# Fitting a minibinder to a bacterial STAS domain-containing protein

How does a small protein grip a surface where oily side chains lie among lysines and arginines? Nonpolar groups benefit from being covered, while charged groups pay a price for losing water unless they find a partner. This site on a bacterial STAS domain-containing protein poses both problems to a helical, 73-residue minibinder.

Target sequence: MTKNLDNEGLRSIVENYDFFFIDLWGVVHNGIKLHENAIEALNEISNAKKNYVLLTNAPRPNKNVKIFLEKMGMDKSIFEKVYTSGEAALNYLIKNYSNDKFYHIGPPRDFDLFLDFKENKKENIDECSFFLCTGLFDKYDQDLNYYKELLNSFISKKMICTNPDLIVDRGEKREFCAGSVAMVFEKMGGQVVYFGKPFPEVYNQSIDKNKKKILAIGDNLNTDIKGANNMNYDSMIIVNGIHKEEIQKDGIDKVSKNYQVLVNFMQSELKW

Starting binder: MDPFEEYILSLKEKYNSDDLIDMARAFKDGDDSASLAKKFPSLREVVRDGFFIVLIDDIDDEELQKYINILRS

Here is the predicted structure of the unmutated complex.
Amino acid sequence: MTKNLDNEGLRSIVENYDFFFIDLWGVVHNGIKLHENAIEALNEISNAKKNYVLLTNAPRPNKNVKIFLEKMGMDKSIFEKVYTSGEAALNYLIKNYSNDKFYHIGPPRDFDLFLDFKENKKENIDECSFFLCTGLFDKYDQDLNYYKELLNSFISKKMICTNPDLIVDRGEKREFCAGSVAMVFEKMGGQVVYFGKPFPEVYNQSIDKNKKKILAIGDNLNTDIKGANNMNYDSMIIVNGIHKEEIQKDGIDKVSKNYQVLVNFMQSELKW
Amino acid sequence: MDPFEEYILSLKEKYNSDDLIDMARAFKDGDDSASLAKKFPSLREVVRDGFFIVLIDDIDDEELQKYINILRS
């Protein structure tokens, strides 16, 4: 069912697609070094006269991720194609809420990433037309019931959620993310706009709308592949990523069934 | 408190301050992420996270000295 391209390479299917969404972490780099075969594949996509976006769940503006990639040695012609979930959230705020007052939910330093809207932040929910959720308050970072009580009278206000994850593990400590607050808000009847894979807004903002055949490439079944499924794009999983041990043990067909996703192609690493 | 100063204080609690200062200076002197991770193996996750590197890149020498002073206090 899933076709392995380790021997044939991405080149064997590149002509079937108009456009590519390609994840960064675990596909193009490991946070310290670039993967040389992935960089070659990105250059070859451009040589084939195809375009791509490096689509990443990073609650930071494009500029900040570009700086990070430059310091790993990525060429400007490649890192200029970055589009982040943080940038998508900023563009949405500019377009829809540029003069609106908001209540920030998250640690104070998360707000500094959205400094252009600093003057619109208010401390009283009644003065605010929407919630900007980037995480949890440090004092109440393990207490979802606090947010239920905080938000229950304000379900008519929209929430902008900049990190759709529910939890993150930091060593042995499990922490809630903005998505957990957003889920509480939705369960009470609130409306949330999510920025991050697998949700559609990051794709809708970053693609040229005339593209017809799209391949999404990533290492994460819950974000990269599920996002592709949600958007009706084809998908390729990079096996040497966060699911490596699961896929080695059970095989991609069983693992993808467990995650309730469809995977068209696989490679051990992104390679032309 | 400035959220960036709060972040610097959180690093001070977890990591050696002299190493953080040395890494910030190596970064300003042009070291890339791989060189930083090699020179400062105890700070590999700080490099990998990227927030410190981006913060240090975006500030001038006066602001950098402010954070160095916090790390030394």

Nothing here is measured: both the structures and the effects on binding are computed. Each candidate is built from and compared with the reference, the best design so far. Substitutions always belong to the binder.

## Around the binding face

Binder Ala37 rests on target Ile32, and binder Phe51 on target Arg60. Do A37L and F51K together make a better binder?

Prediction: No, a far poorer one. The candidate cannot be placed reliably on the target. Leucine may crowd its neighbour, or lysine may repel the arginine, but the two effects cannot be separated.

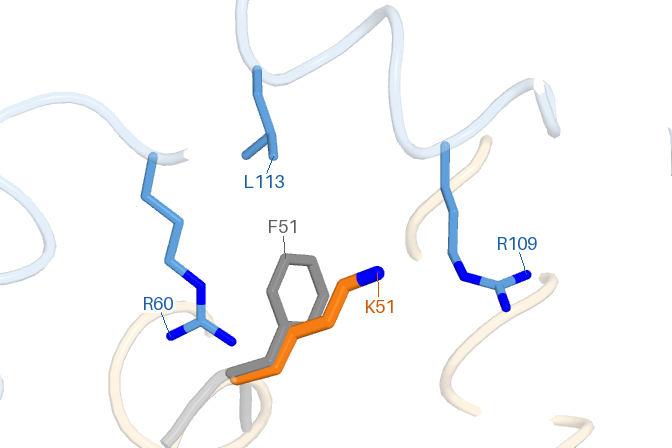
F51K overlaid on the reference pose near target Arg60 and Arg109, with the old side chain gray, the new one orange and target residues blue. Here and below, any dashes link polar atoms that lie close in one sampled model; the text goes by what most predictions agree on, which may be fewer bonds.

Binder Pro3, in helix 1, only grazes target Pro108. What does P3R do to target engagement?

Prediction: Probably much weaker engagement. No dependable binding pose emerges. An added positive charge near target Arg109 is one possible cause.

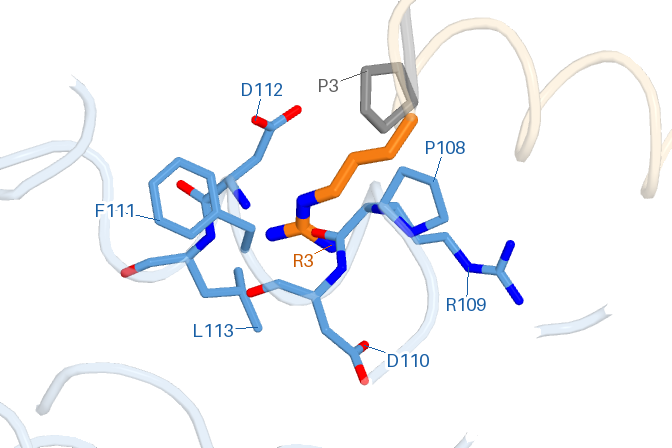
P3R overlaid on the reference pose near target Pro108, Arg109 and Phe111.

## Helix 5 and a binder loop

Binder Asp58, in helix 5, has no lasting contact with the target. Does D58Q improve affinity?

Prediction: Yes, computed affinity improves greatly, and this candidate becomes the reference. The glutamine lies against target Ile67, where a neutral amide is plausibly easier to accommodate than a carboxylate.

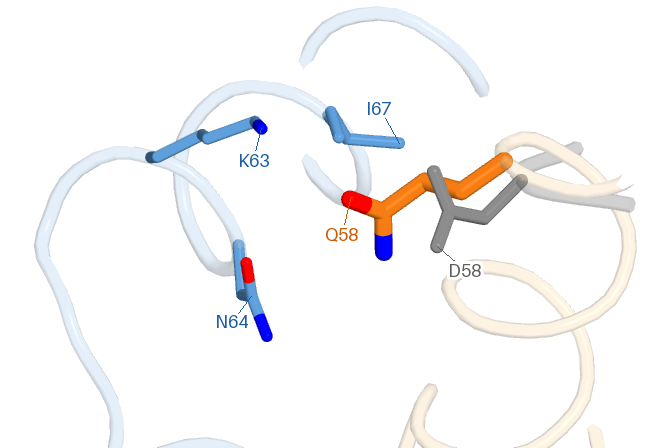
D58Q beside target Lys63, Asn64 and Ile67.

Binder Phe51 now touches target Arg60 and Arg109, while binder Val54 meets target Asn64, Ile67 and Phe68. What is the expected outcome of F51Q with V54A?

Prediction: Likely severely impaired relative to the reference. The pose is uncertain. Trimming the valine may remove useful nonpolar packing, though either substitution could be responsible.

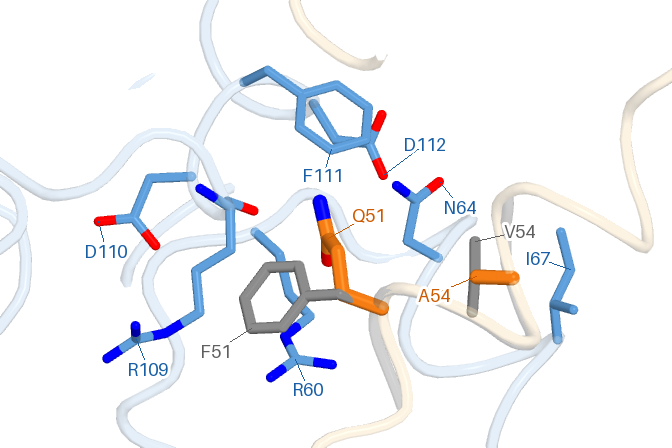
F51Q and V54A overlaid on the reference pose near target Arg60, Asn64, Ile67 and Arg109.

Binder Gln58 leans on target Ile67. Is the Q58E version a better binder?

Prediction: No, it is far poorer. Glutamate keeps that contact and adds a salt bridge to target Lys63. The bridge may not repay the cost of stripping water from a charge beside isoleucine.

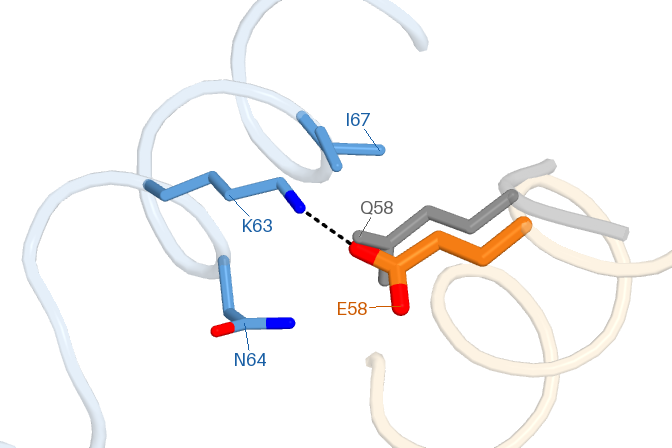
Q58E beside target Lys63, Asn64 and Ile67.

Binder Asp32 sits in a loop and just brushes target Lys71. How does D32I affect engagement?

Prediction: Probably far weaker engagement, with no trustworthy pose. So faint a contact explains little, although aspartate may support the loop's shape or attract the lysine from a distance.

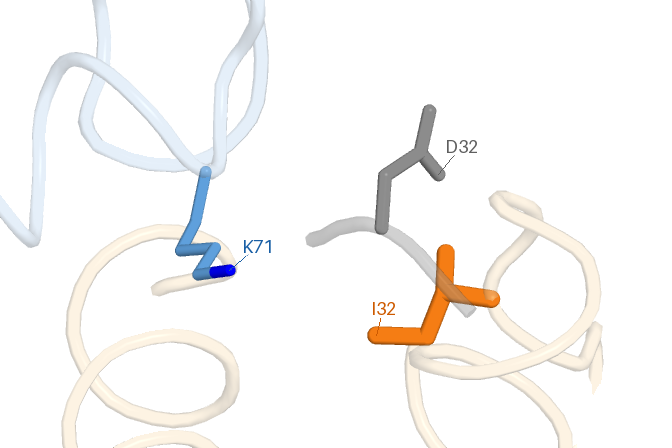
D32I overlaid on the reference pose near target Lys71.

Back at binder Gln58, against target Ile67, does Q58R improve affinity?

Prediction: No, modelled affinity drops. Arginine brings a positive charge close to target Lys63, which probably repels it. Neutral glutamine thus outranks aspartate, glutamate and arginine here.

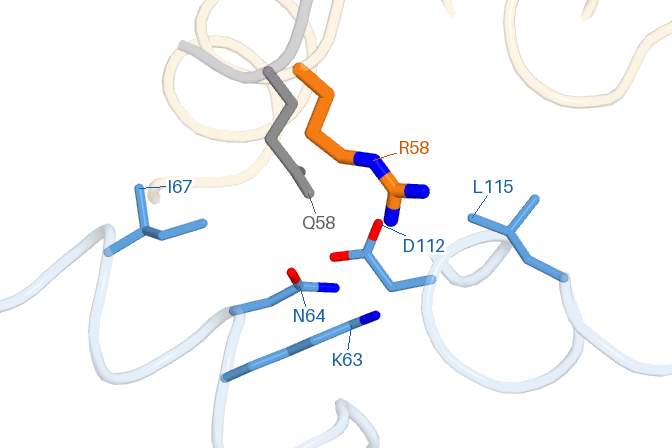
Q58R with target Lys63, Asn64 and Ile67.

## Against the target's Pro108 loop

Binder Tyr7, in helix 1, covers target Pro108 and Arg109. What outcome is expected from Y7M?

Prediction: Likely impaired relative to the reference. Methionine keeps only the arginine contact, and binder Phe51 loses touch with target Arg60. A flat ring may span this loop better than a flexible chain.

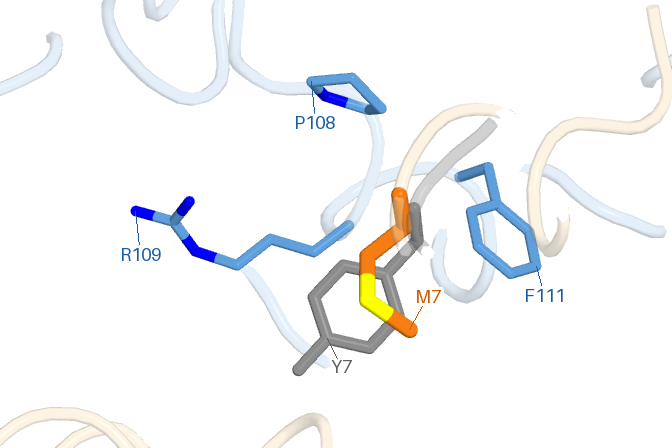
Y7M beside target Pro108, Arg109 and Phe111.

While Tyr7 lies on that loop, binder Ser33 in helix 3 hydrogen-bonds to the backbone of target Lys71. Do Y7F and S33A make a better binder?

Prediction: No, a much poorer one. Phenylalanine keeps the loop contacts and adds target Phe111, and binder Ser10 reaches target Pro108. Alanine, however, loses the hydrogen bonds and only skims target Ile32, Lys71 and Met72. That loss is a plausible cause, but the missing tyrosine hydroxyl could also matter.

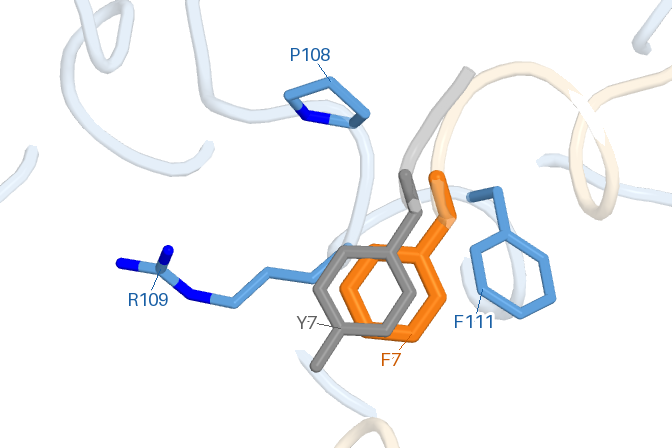
Y7F beside target Pro108, Arg109 and Phe111.

Binder Glu6, in helix 1, also rests on target Pro108. What does E6F mean for engagement?

Prediction: Probably much weaker engagement. Phenylalanine touches the same proline, so the contacts leave this result unexplained.

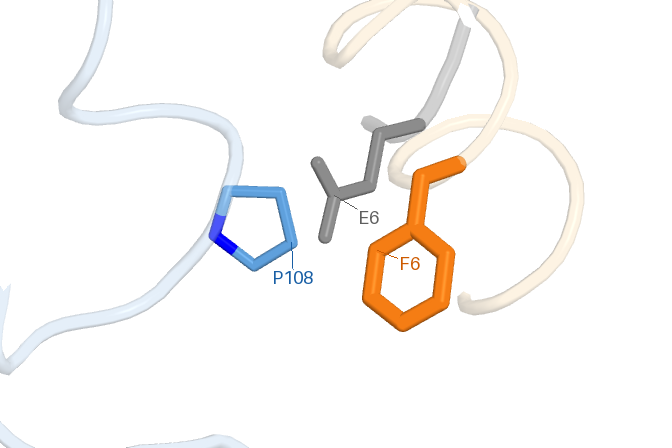
E6F beside target Pro108.

Binder Phe51, in helix 5, lies against target Arg60 and Arg109. Does F51S improve affinity?

Prediction: Yes, predicted affinity improves, and F51S joins D58Q in the reference. Serine hydrogen-bonds to target Arg60 and the backbone of target Arg109, and touches target Arg109 and Phe111. Binder Pro3 gains target Leu115 and Lys118, and binder Ser10 gains target Pro108, although binder Gln58 leaves target Ile67. A short polar side chain may let helix 1 settle closer. The longer lysine and glutamine appear only alongside other substitutions, so they are no clean test of size.

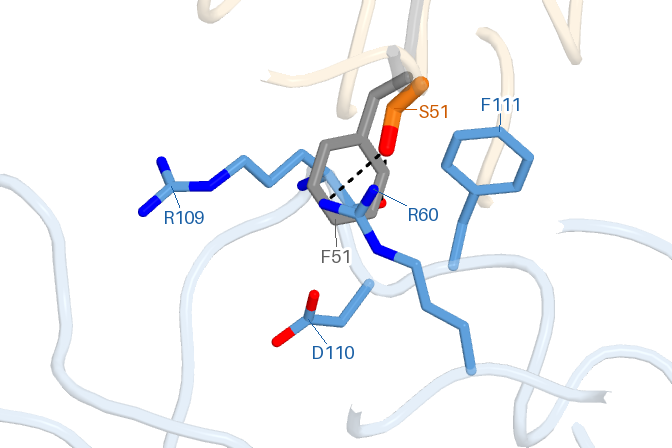
F51S among target Arg60, Arg109, Asp110 and Phe111.

## The Ile32 and Lys71 patch and its surroundings

Binder Ala37, in helix 3, sits against target Ile32. What is the expected outcome of A37F?

Prediction: Likely impaired relative to the reference. The ring meets the same isoleucine and finds no new partner. Space may be limited, which would also fit the candidate containing A37L.

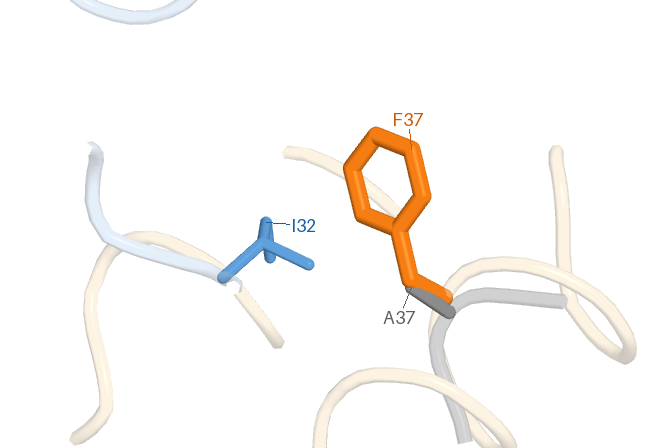
A37F beside target Ile32.

Binder Phe27, in helix 2, touches target Lys71. Binder Ser33 hydrogen-bonds to that lysine's backbone and contacts target Met72. Is the version with F27I and S33V a better binder?

Prediction: Yes, it is better, and both substitutions enter the reference. Binder Ile27 makes no persistent contact, but Val33 keeps the backbone-to-backbone hydrogen bond and nestles among target Ile32, Phe68, Lys71 and Met72. Filling this largely nonpolar hollow may explain the gain, though neither substitution is tested alone.

Elsewhere, binder Asp57 and Gln58 gain packing against target Lys71 and Ile67, respectively. Binder Val47 parts from target Ile32, binder Arg48 from target Gly31, and binder Asp49 loses a salt bridge to target Arg170.

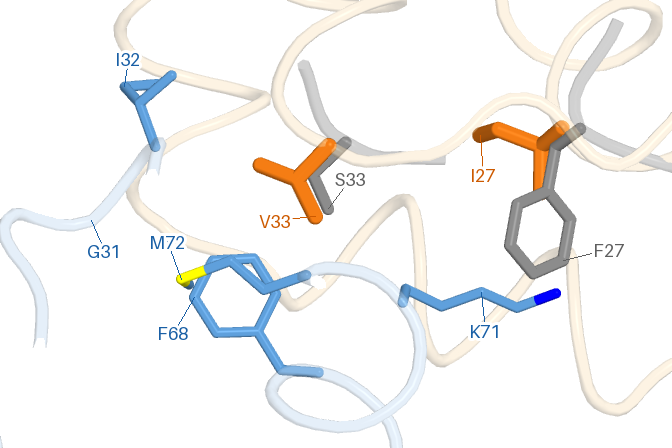
S33V and F27I with target Ile32, Phe68, Lys71 and Met72.

Binder Glu45, in helix 4, has no stable partner on the target. How does E45D affect engagement?

Prediction: Probably no real change, so the reference stays. Aspartate also finds no partner, suggesting that side-chain length matters little here. Binder Asp57 slips off target Ile67 at no evident cost.

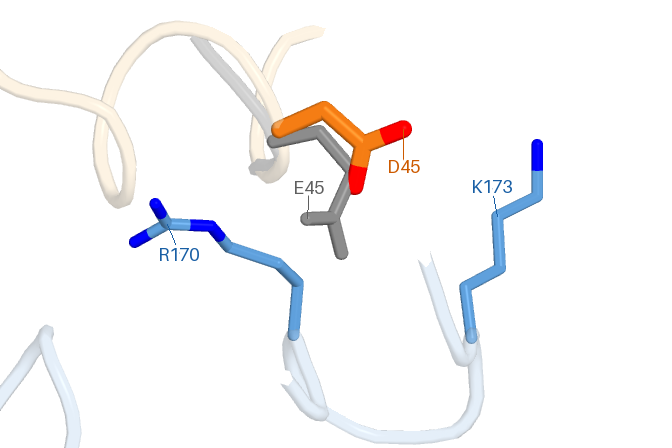
E45D with target Arg170 and Lys173.

Binder Val33 is surrounded by target Ile32, Phe68, Lys71 and Met72. Does V33Y improve affinity?

Prediction: No, computed affinity drops sharply. Tyrosine retains those neighbours and the backbone hydrogen bond, but binder Ala37, Val54 and Gln58 lose target Ile32, Phe68 and Ile67, respectively. The large ring probably props the surfaces apart.

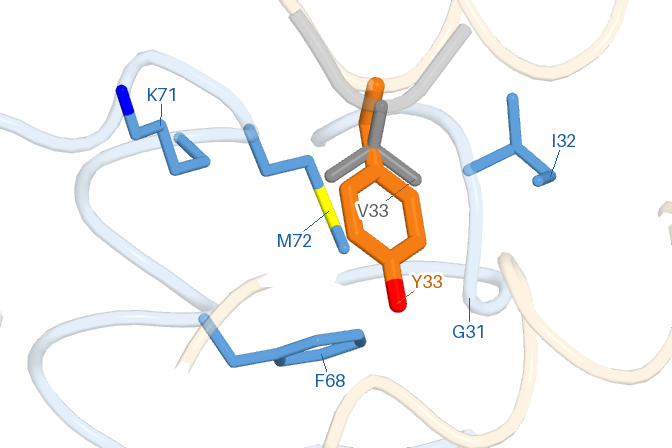
V33Y among target Ile32, Phe68, Lys71 and Met72.

Binder Asp57, in helix 5, touches target Ile67 and Lys71 and forms a salt bridge with the lysine. What outcome is expected from D57S?

Prediction: Likely comparable to the reference, which is retained. Serine scarcely reaches either residue, while binder Asp49 regains its bridge to target Arg170. One bridge may offset the other, or neither may contribute much.

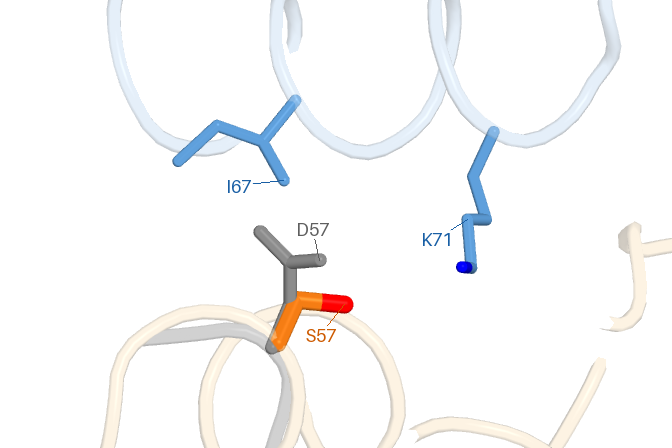
D57S beside target Ile67 and Lys71.

## What this target wants from a binder

The best design overall carries F27I, S33V, F51S and D58Q. It is predicted to bind far better than the start, and its interface is modelled with confidence.

Final sequence: MDPFEEYILSLKEKYNSDDLIDMARAIKDGDDVASLAKKFPSLREVVRDGSFIVLIDQIDDEELQKYINILRS

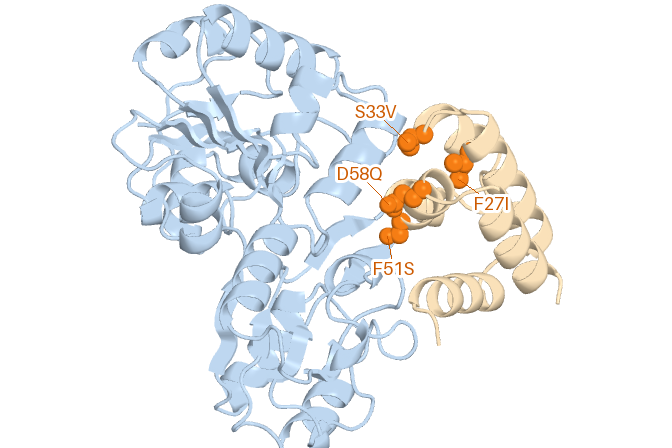
The final complex, with the target pale blue, the binder pale orange and side chains that differ from the start as orange spheres.

The predictions favor compact nonpolar side chains against the target's Ile32, Ile67, Phe68 and Met72. Binder Val33, Ala37 and Val54 supply them, with Val33 also holding the backbone of target Lys71. At the edge of that patch, binder position 58 does best with neutral glutamine.

Around target Arg60 and Arg109, the predictions favor small polar partners: binder Ser51 for hydrogen bonds and Asp49 for salt bridges. Helix 1 extends the interface, laying binder Tyr7 across target Pro108, Arg109 and Phe111, and binder Pro3 and Phe4 against target Leu115.

The models tolerate E45D and D57S. They argue against aromatic bulk at binder positions 6, 33 and 37, charge at 58, methionine at 7, arginine at 3 and isoleucine at 32. On this surface, a close fit appears to count for more than a larger side chain or an extra salt bridge.